Mutations in a minibinder against a Streptomyces nuclear transport factor 2 family protein

The target is a nuclear transport factor 2 family protein from Streptomyces, or possibly one domain of it.

Target sequence: MSGSNAQLIKDHFAAKARFDRATILNQLTSDAKWWVPISGAQRGIATRPIEGGDTIADILTSTLSTQLYAKERTWTIEYVVADDTVGAAQVKLSTALAESGTPYENTYAYIFRFVDGKIAEIWEHLDTAYAFVLFDSAKTN

Starting binder sequence: SVLEEAIKILKKYVNAKSDKEMEKAKKELKKLLKDNNFKKMSIRMVMLALDIFQVIRNNNKGNPEKIREAAKDAIDAAKKIIKAEQ

Co-folded model of the target and the binder:
């Protein structure tokens, strides 16, 4: 149901913010796919979507997620809309770079596809130019 | 070449049979890249690609085809980062 899927998006960001693996896993289909915006780019860490609800939940809640960004994070949901099959959210991530403590604030756009009230696809977009410039600048200090 | 040496270490990493072997290969690769003046962020991205492989392998025990695909993806991602800096 479309109202339920908009709430699912809100609940998903809340679960990510508290590193709640069990909740995130339950929100995803078993074959869920997650596209990151730098897949295929020169500095990309993935060339294809990350596949599997269990793998996605692990990455989002493991120490992997704290290698780039500090554990203390705030997701601010600016817009959310969904119907039974597709949803979108504009959100702001406020945190710091893990190594340097440099403040990091970036706006993300997400597209979600749903199957039976679960997230089947996550398409993540952000200002990658800002992110890479900030990370490269921090190492020079 | 640094790329040829890195590929050897990457293959040791994805084929490692213990956590100890994995950690040793990660340290070898990190040292190789540091000794060749790679940027800290580039080294960190390579290490992250390896850690993602480990998560995928742990979640796909009993599916050797998926593990082989993930190993290829991790090696390819690391190679792209290393090539981009050279």
């Amino acid at each position: 149901m479309s109202g339920s899927n908009a709430q699912l998006i809100k609940d998903h960001f809340a679960a990510k913010a508290r590193f709640d693996r069990a909740t995130i896993l339950n929100q995803l289909t078993s074959d869920a796919k997650w596209w990151v915006p730098i897949s295929g780019a020169q500095r990309g860490i993935a060339t294809r979507p990350i596949e599997g609800g269990d793998t996605i939940a692990d990455i989002l809640t493991s120490t992997l997620s704290t290698q780039l960004y500090a554990k203390e994070r705030t997701w601010t949901i600016e817009y959310v809309v969904a119907d039974d099959t597709v949803g979108a959210a504009q959100v702001k991530l406020s945190t710091a770079l893990a190594e340097s403590g440099t403040p990091y604030e970036n706006t993300y756009a997400y597209i979600f596809r749903f199957v039976d009230g679960k997230i089947a696809e996550i398409w993540e977009h952000l200002d990658t130019a800002y992110a890479f410039v900030l990370f490269d600048s921090a190492k020079t200090n | 070449s640094v790329l040829e040496e890195a590929i050897k270490i990457l293959k040791k990493y994805v084929n490692a049979k213990s956590d100890k072997e994995m950690e040793k290969a990660k340290k070898e690769l990190k040292k190789l890249l540091k000794d060749n003046n790679f940027k800290k962020m580039s080294i960190r991205m390579v290490m992250l690609a390896l850690d993602i492989f480990q998560v995928i392998r742990n979640n796909n025990k009993g599916n050797p085809e998926k593990i082989r695909e993930a190993a290829k993806d991790a090696i390819d991602a690391a190679k792209k980062i290393i090539k981009a800096e050279q």

All structures and binding effects described here are computed predictions, not measurements.

The first mutation, Asp51Val, is made in the starting binder, which serves as the template until a variant improves on it. Asp51 rests against target Leu64 and hydrogen-bonds to target Gln67. The predicted outcome is a large decline in binding. The variant cannot be placed reliably on the target, possibly because valine cannot make that hydrogen bond.

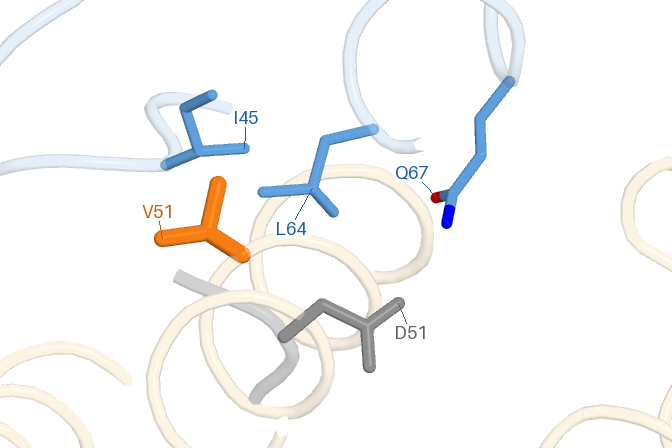
Asp51Val overlaid on the template's pose near target Leu64 and Gln67, with the old side chain gray, the new one orange and target residues blue. Throughout, dashed lines are the polar contacts of just the one model drawn; the text goes by what most predictions agree on, which may be fewer bonds.

Ala49Arg replaces a binder residue with no consistent target contact. According to the structural model, it greatly decreases binding. No dependable pose emerges, so the cause is uncertain, but a long, charged side chain may not fit here.

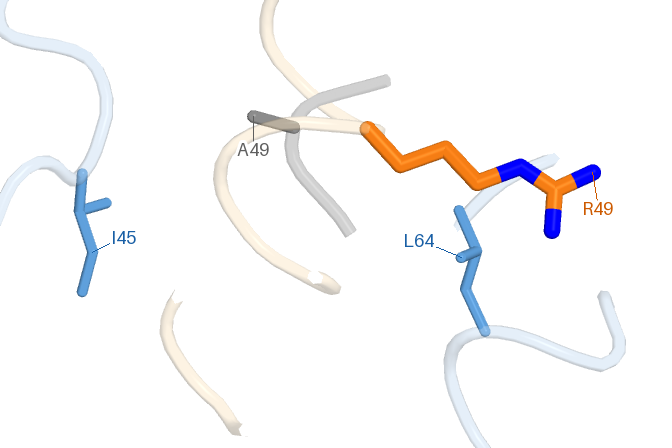
Ala49Arg with target Ile45 and Leu64.

Leu48Tyr changes a side chain in the binder's third helix that contacts only target Leu64. The variant shows better predicted binding and becomes the template. Tyr48 reaches target Leu64, Ser65, Gln67 and Leu68, while binder Lys40 gains a salt bridge to target Glu99 and binder Met41 meets target Leu68. The larger ring probably covers this partly hydrophobic patch more fully.

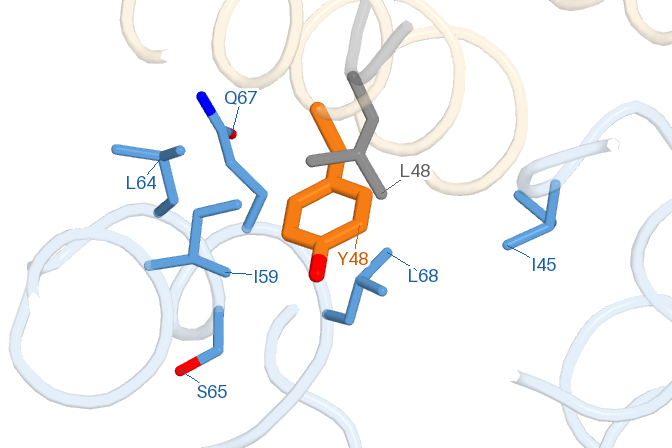
Leu48Tyr with target Leu64, Ser65, Gln67 and Leu68.

In the binder's fourth helix, Glu69 only grazes target Arg48. If Glu69Tyr is made, binding is likely to be comparable, and the template is retained. Tyr69 finds no stable partner. Binder Asp73 exchanges its salt bridge to target Arg48 for contact with target Thr47, suggesting that this edge tolerates rearrangement.

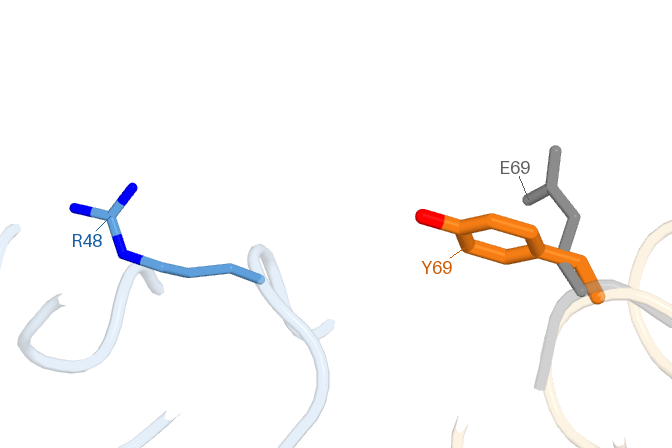
Glu69Tyr with target Arg48.

Met41Leu alters a binder residue lying against target Leu68 and Phe135. The resulting complex is likely looser than with the template. Leu41 touches target Phe135 and Asp136 but not Leu68, perhaps because it lacks methionine's reach and flexibility.

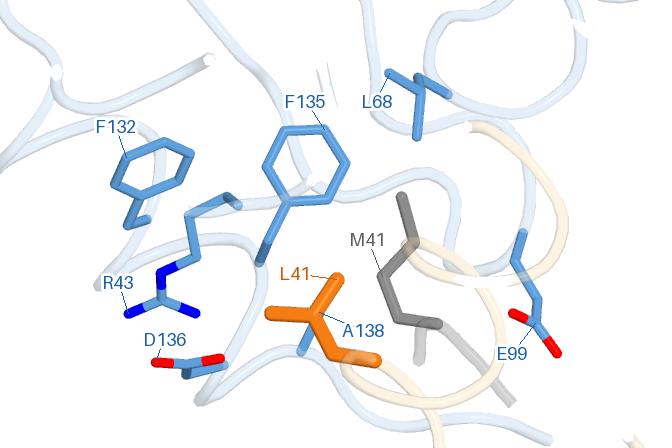
Met41Leu with target Leu68, Phe135 and Asp136.

Arg44Glu reverses the charge of a binder residue that forms a salt bridge with target Glu99 and hydrogen-bonds to the backbone of target Gln67. Its predicted binding is judged far worse than the template's. Glu44 makes neither interaction and lies near target Glu99, where the two negative charges probably repel.

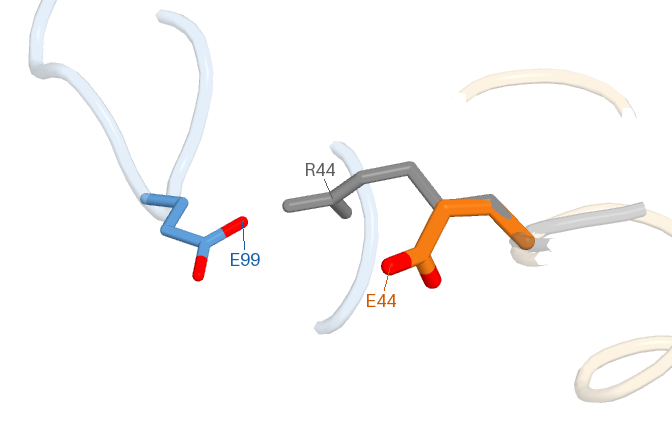
Arg44Glu with target Glu99, the old binder overlaid on the new pose.

The next mutation is Ile52Asn, at a binder position in light contact with target Ile59 and Leu64. The predicted outcome is a steep decline. Asn52 lies against target Ile59, but binder Arg44 loses packing with target Gln67 and binder Asn59 loses its hydrogen bond to target Thr55. A polar amide without isoleucine's branching near the backbone may fit these aliphatic neighbors poorly.

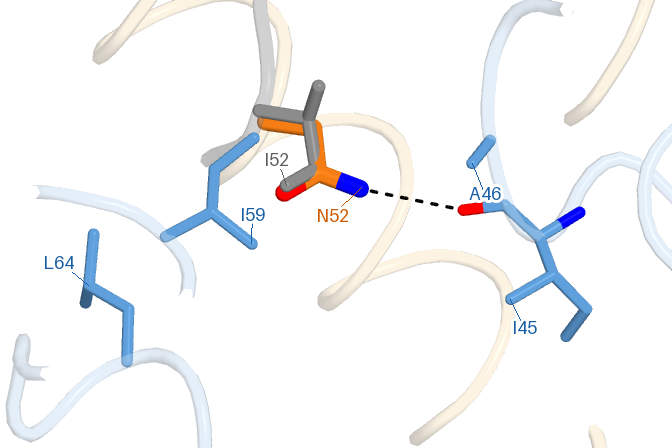
Ile52Asn with target Ile59 and Leu64.

Ile52Phe/Val55Ser changes the same isoleucine together with binder Val55, which sits against target Thr55, Asp58 and Ile59. According to the model, the pair sharply decreases binding. Phe52 reaches target Thr47, Ile50 and Ile59, and Ser55 hydrogen-bonds to target Asp58, but binder Met41, Asn59 and Asp73 each lose an interaction. Either the ring's bulk or the loss of valine's packing could be responsible.

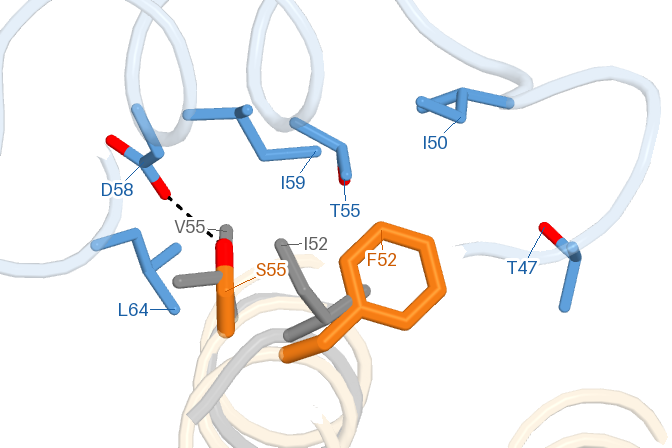
Ile52Phe/Val55Ser with target Thr47, Ile50, Thr55, Asp58 and Ile59.

Asn59His replaces a binder residue that touches target Asp54 and hydrogen-bonds to target Thr55 and Asp58. The variant shows poorer predicted binding. His59 keeps the bond to Asp58 but merely rests against Thr55, suggesting that the smaller amide serves both partners better.

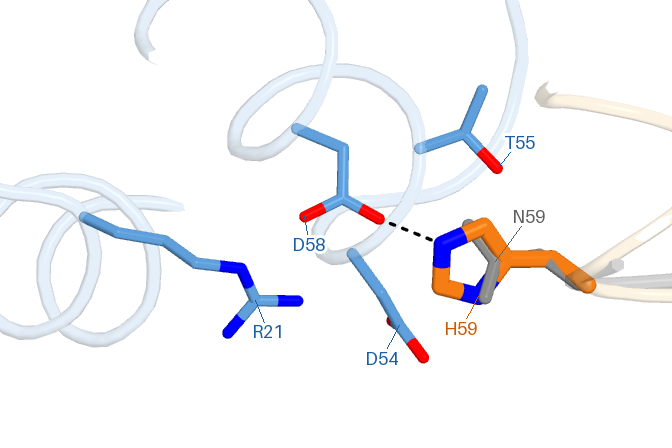
Asn59His with target Asp54, Thr55 and Asp58.

Met41Arg puts a charge where the binder meets target Leu68 and Phe135. If it is made, binding is likely to be poorer. The binder adopts a different pose, with Arg41 forming a salt bridge to target Asp58 and hydrogen bonds to target Thr61, close to the like-charged target Arg21. The original hydrophobic site probably accommodates a charge badly.

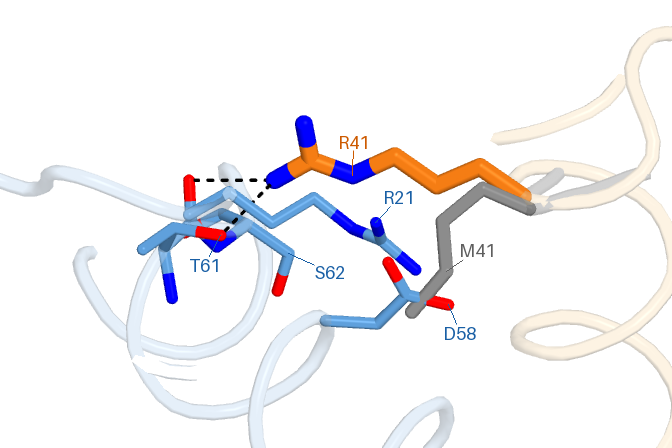
Met41Arg with target Arg21, Asp58 and Thr61, the old binder overlaid on the new pose.

Met41Thr/Val55Lys replaces both that methionine and the valine that contacts target Thr55, Asp58 and Ile59. The complex is likely much looser than with the template. The pose again differs, with Thr41 against target Asp58 and Lys55 just brushing target Thr47. Removing two hydrophobic anchors may explain this, although their contributions cannot be separated.

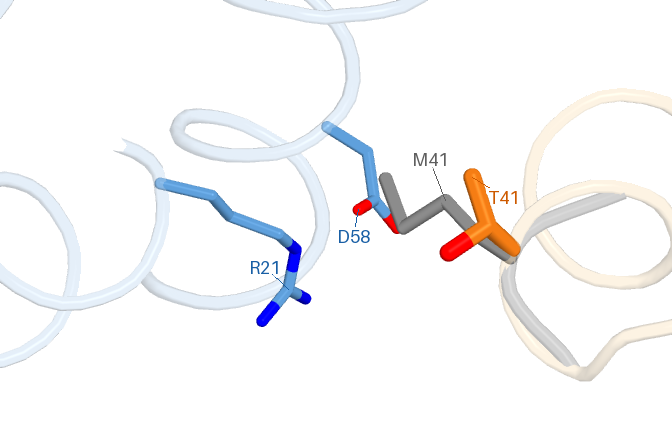
Met41Thr from the double variant with target Arg21 and Asp58, the old binder overlaid on the new pose.

Lys40Asp reverses the charge of a binder residue that forms a salt bridge with target Glu99. Its predicted binding is judged better, and it becomes the template. Asp40 makes only faint contact with target Ala98 and Glu99, while binder Lys39 now meets target Asp136. These contacts do not readily explain the gain, but the salt bridge appears dispensable.

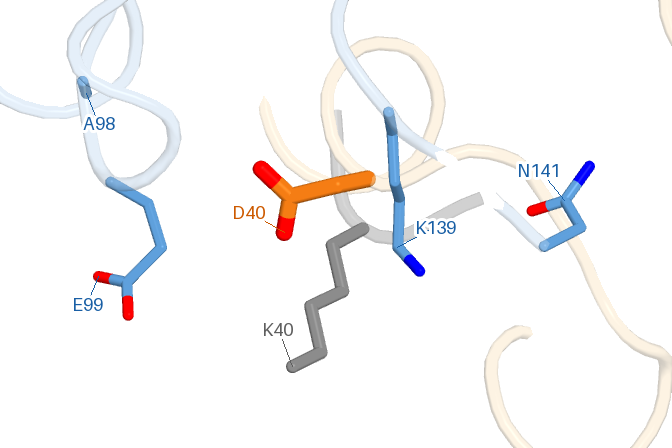
Lys40Asp with target Ala98 and Glu99.

Met41Leu is next made in this template, where the methionine still contacts target Leu68 and Phe135. The predicted outcome is a large decline. Leu41 touches target Phe132 and Phe135 but again misses Leu68. Binder Lys39, Met45 and Tyr48 each lose a contact, and binder Asp40 lies near the like-charged target Glu99. Hydrophobicity alone seems insufficient at position 41.

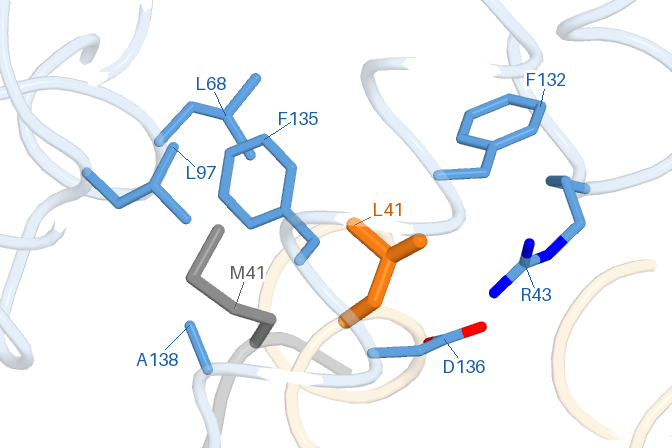
Met41Leu with target Leu68, Phe132 and Phe135.

Met45Arg/Ala77Ser changes binder Met45, which contacts target Ile45, Phe132 and Phe135, and binder Ala77, which contacts target Gly44. According to the model, the pair increases binding, and it is carried forward. Arg45 hydrogen-bonds to the backbone of target Gln42 and lies along target Arg43, Leu68 and Phe135. Ser77 keeps the Gly44 contact and hydrogen-bonds to the backbone of target Ala41. Binder Lys39 also gains a bond to the backbone of target Asp136. These bonds plausibly outweigh a few contacts lost elsewhere, but neither mutation can be credited alone.

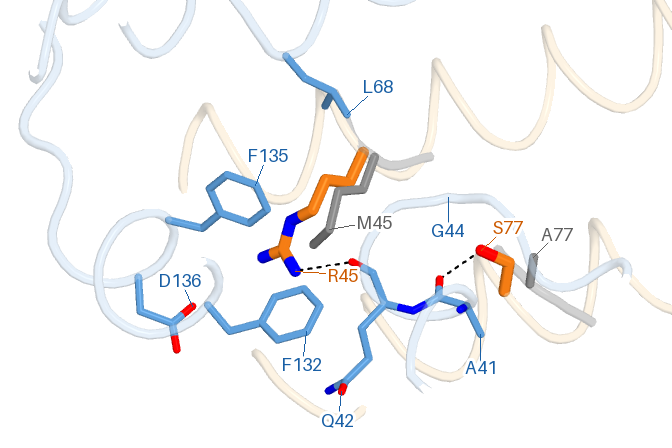
Met45Arg/Ala77Ser with target Ala41, Gln42, Gly44, Leu68 and Phe135.

Ile52Thr/Ala84His alters binder Ile52, now resting on target Ile59, and binder Ala84, which has no regular target contact. The variant shows essentially unchanged predicted binding and is not adopted. Thr52 lightly touches target Gly44, Ile50, Ile59 and Leu64, and His84 grazes target Asp136. Threonine branches like isoleucine, which may explain why it seems tolerated where asparagine is not, although compensation by His84 cannot be excluded.

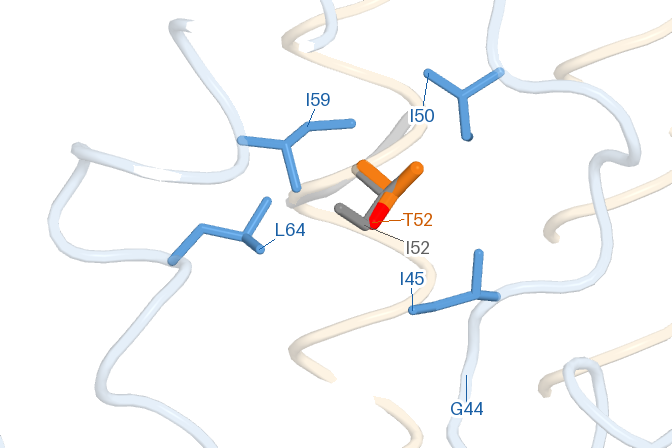
Ile52Thr from the double variant with target Gly44, Ile50, Ile59 and Leu64.

Asp51Ser shortens the binder side chain that touches target Leu64 and hydrogen-bonds to target Gln67. If it is made, binding is likely to be far poorer. Ser51 keeps the Leu64 contact without the hydrogen bond, and binder Lys39 and Arg45 each lose an interaction. Together with the valine result, this suggests that the position needs the carboxylate's bond to Gln67.

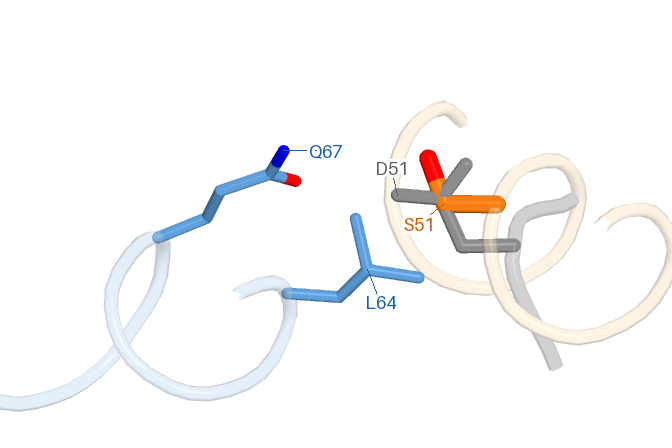
Asp51Ser with target Leu64 and Gln67.

Arg45Asp/Ser77Asn replaces the binder residues that hydrogen-bond to the backbone at target Gln42 and Ala41, respectively. The complex is likely much looser than with the template, and no reliable pose is found. Aspartate may be too short to cover the surface that methionine or arginine reaches, and asparagine may crowd target Gly44, but the two effects are not separated.

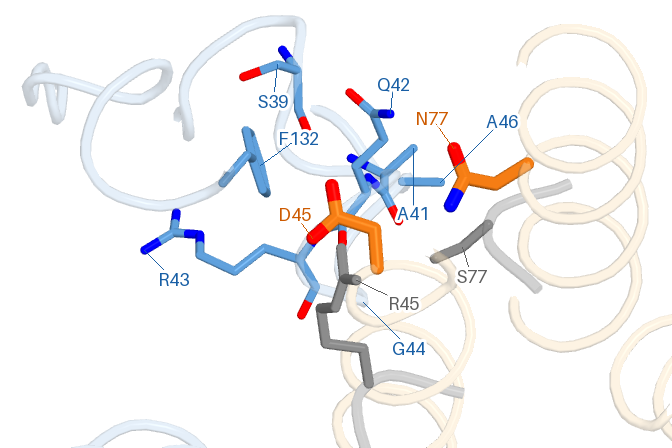
Arg45Asp/Ser77Asn overlaid on the template's pose near target Ala41, Gln42, Arg43 and Gly44.

The best design overall is Lys40Asp/Met45Arg/Leu48Tyr/Ala77Ser. It has a confidently modelled interface and is predicted to bind far better than the starting binder.

Final binder sequence: SVLEEAIKILKKYVNAKSDKEMEKAKKELKKLLKDNNFKDMSIRRVMYALDIFQVIRNNNKGNPEKIREAAKDAIDSAKKIIKAEQ

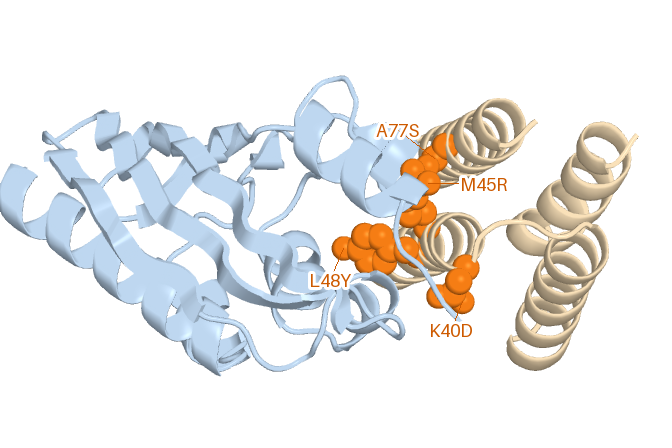
The final complex, with the target pale blue, the binder pale orange and the side chains that differ from the start as orange spheres.

The predictions favor an interface carried mainly by the binder's third helix. Its hydrophobic contacts come from a flexible methionine at 41 against target Leu68 and Phe135, a tyrosine at 48 across target Leu64 to Leu68, and compact branched residues at 52 and 55 against target Ile59. The favored polar contacts are binder Arg44 with target Glu99 and Gln67, binder Asp51 with target Gln67, and binder Asn59 with target Asp58. Arginine at 45 and serine at 77 are favored as a pair that bonds to the target backbone. Aspartate is preferred to lysine at 40, while binder positions 69 and 84 appear more permissive.

The predictions disfavor leucine or arginine at binder position 41, glutamate at 44, arginine at 49, loss of the carboxylate at 51, asparagine at 52 and histidine at 59. The combinations Ile52Phe/Val55Ser, Met41Thr/Val55Lys and Arg45Asp/Ser77Asn are also predicted to weaken binding greatly.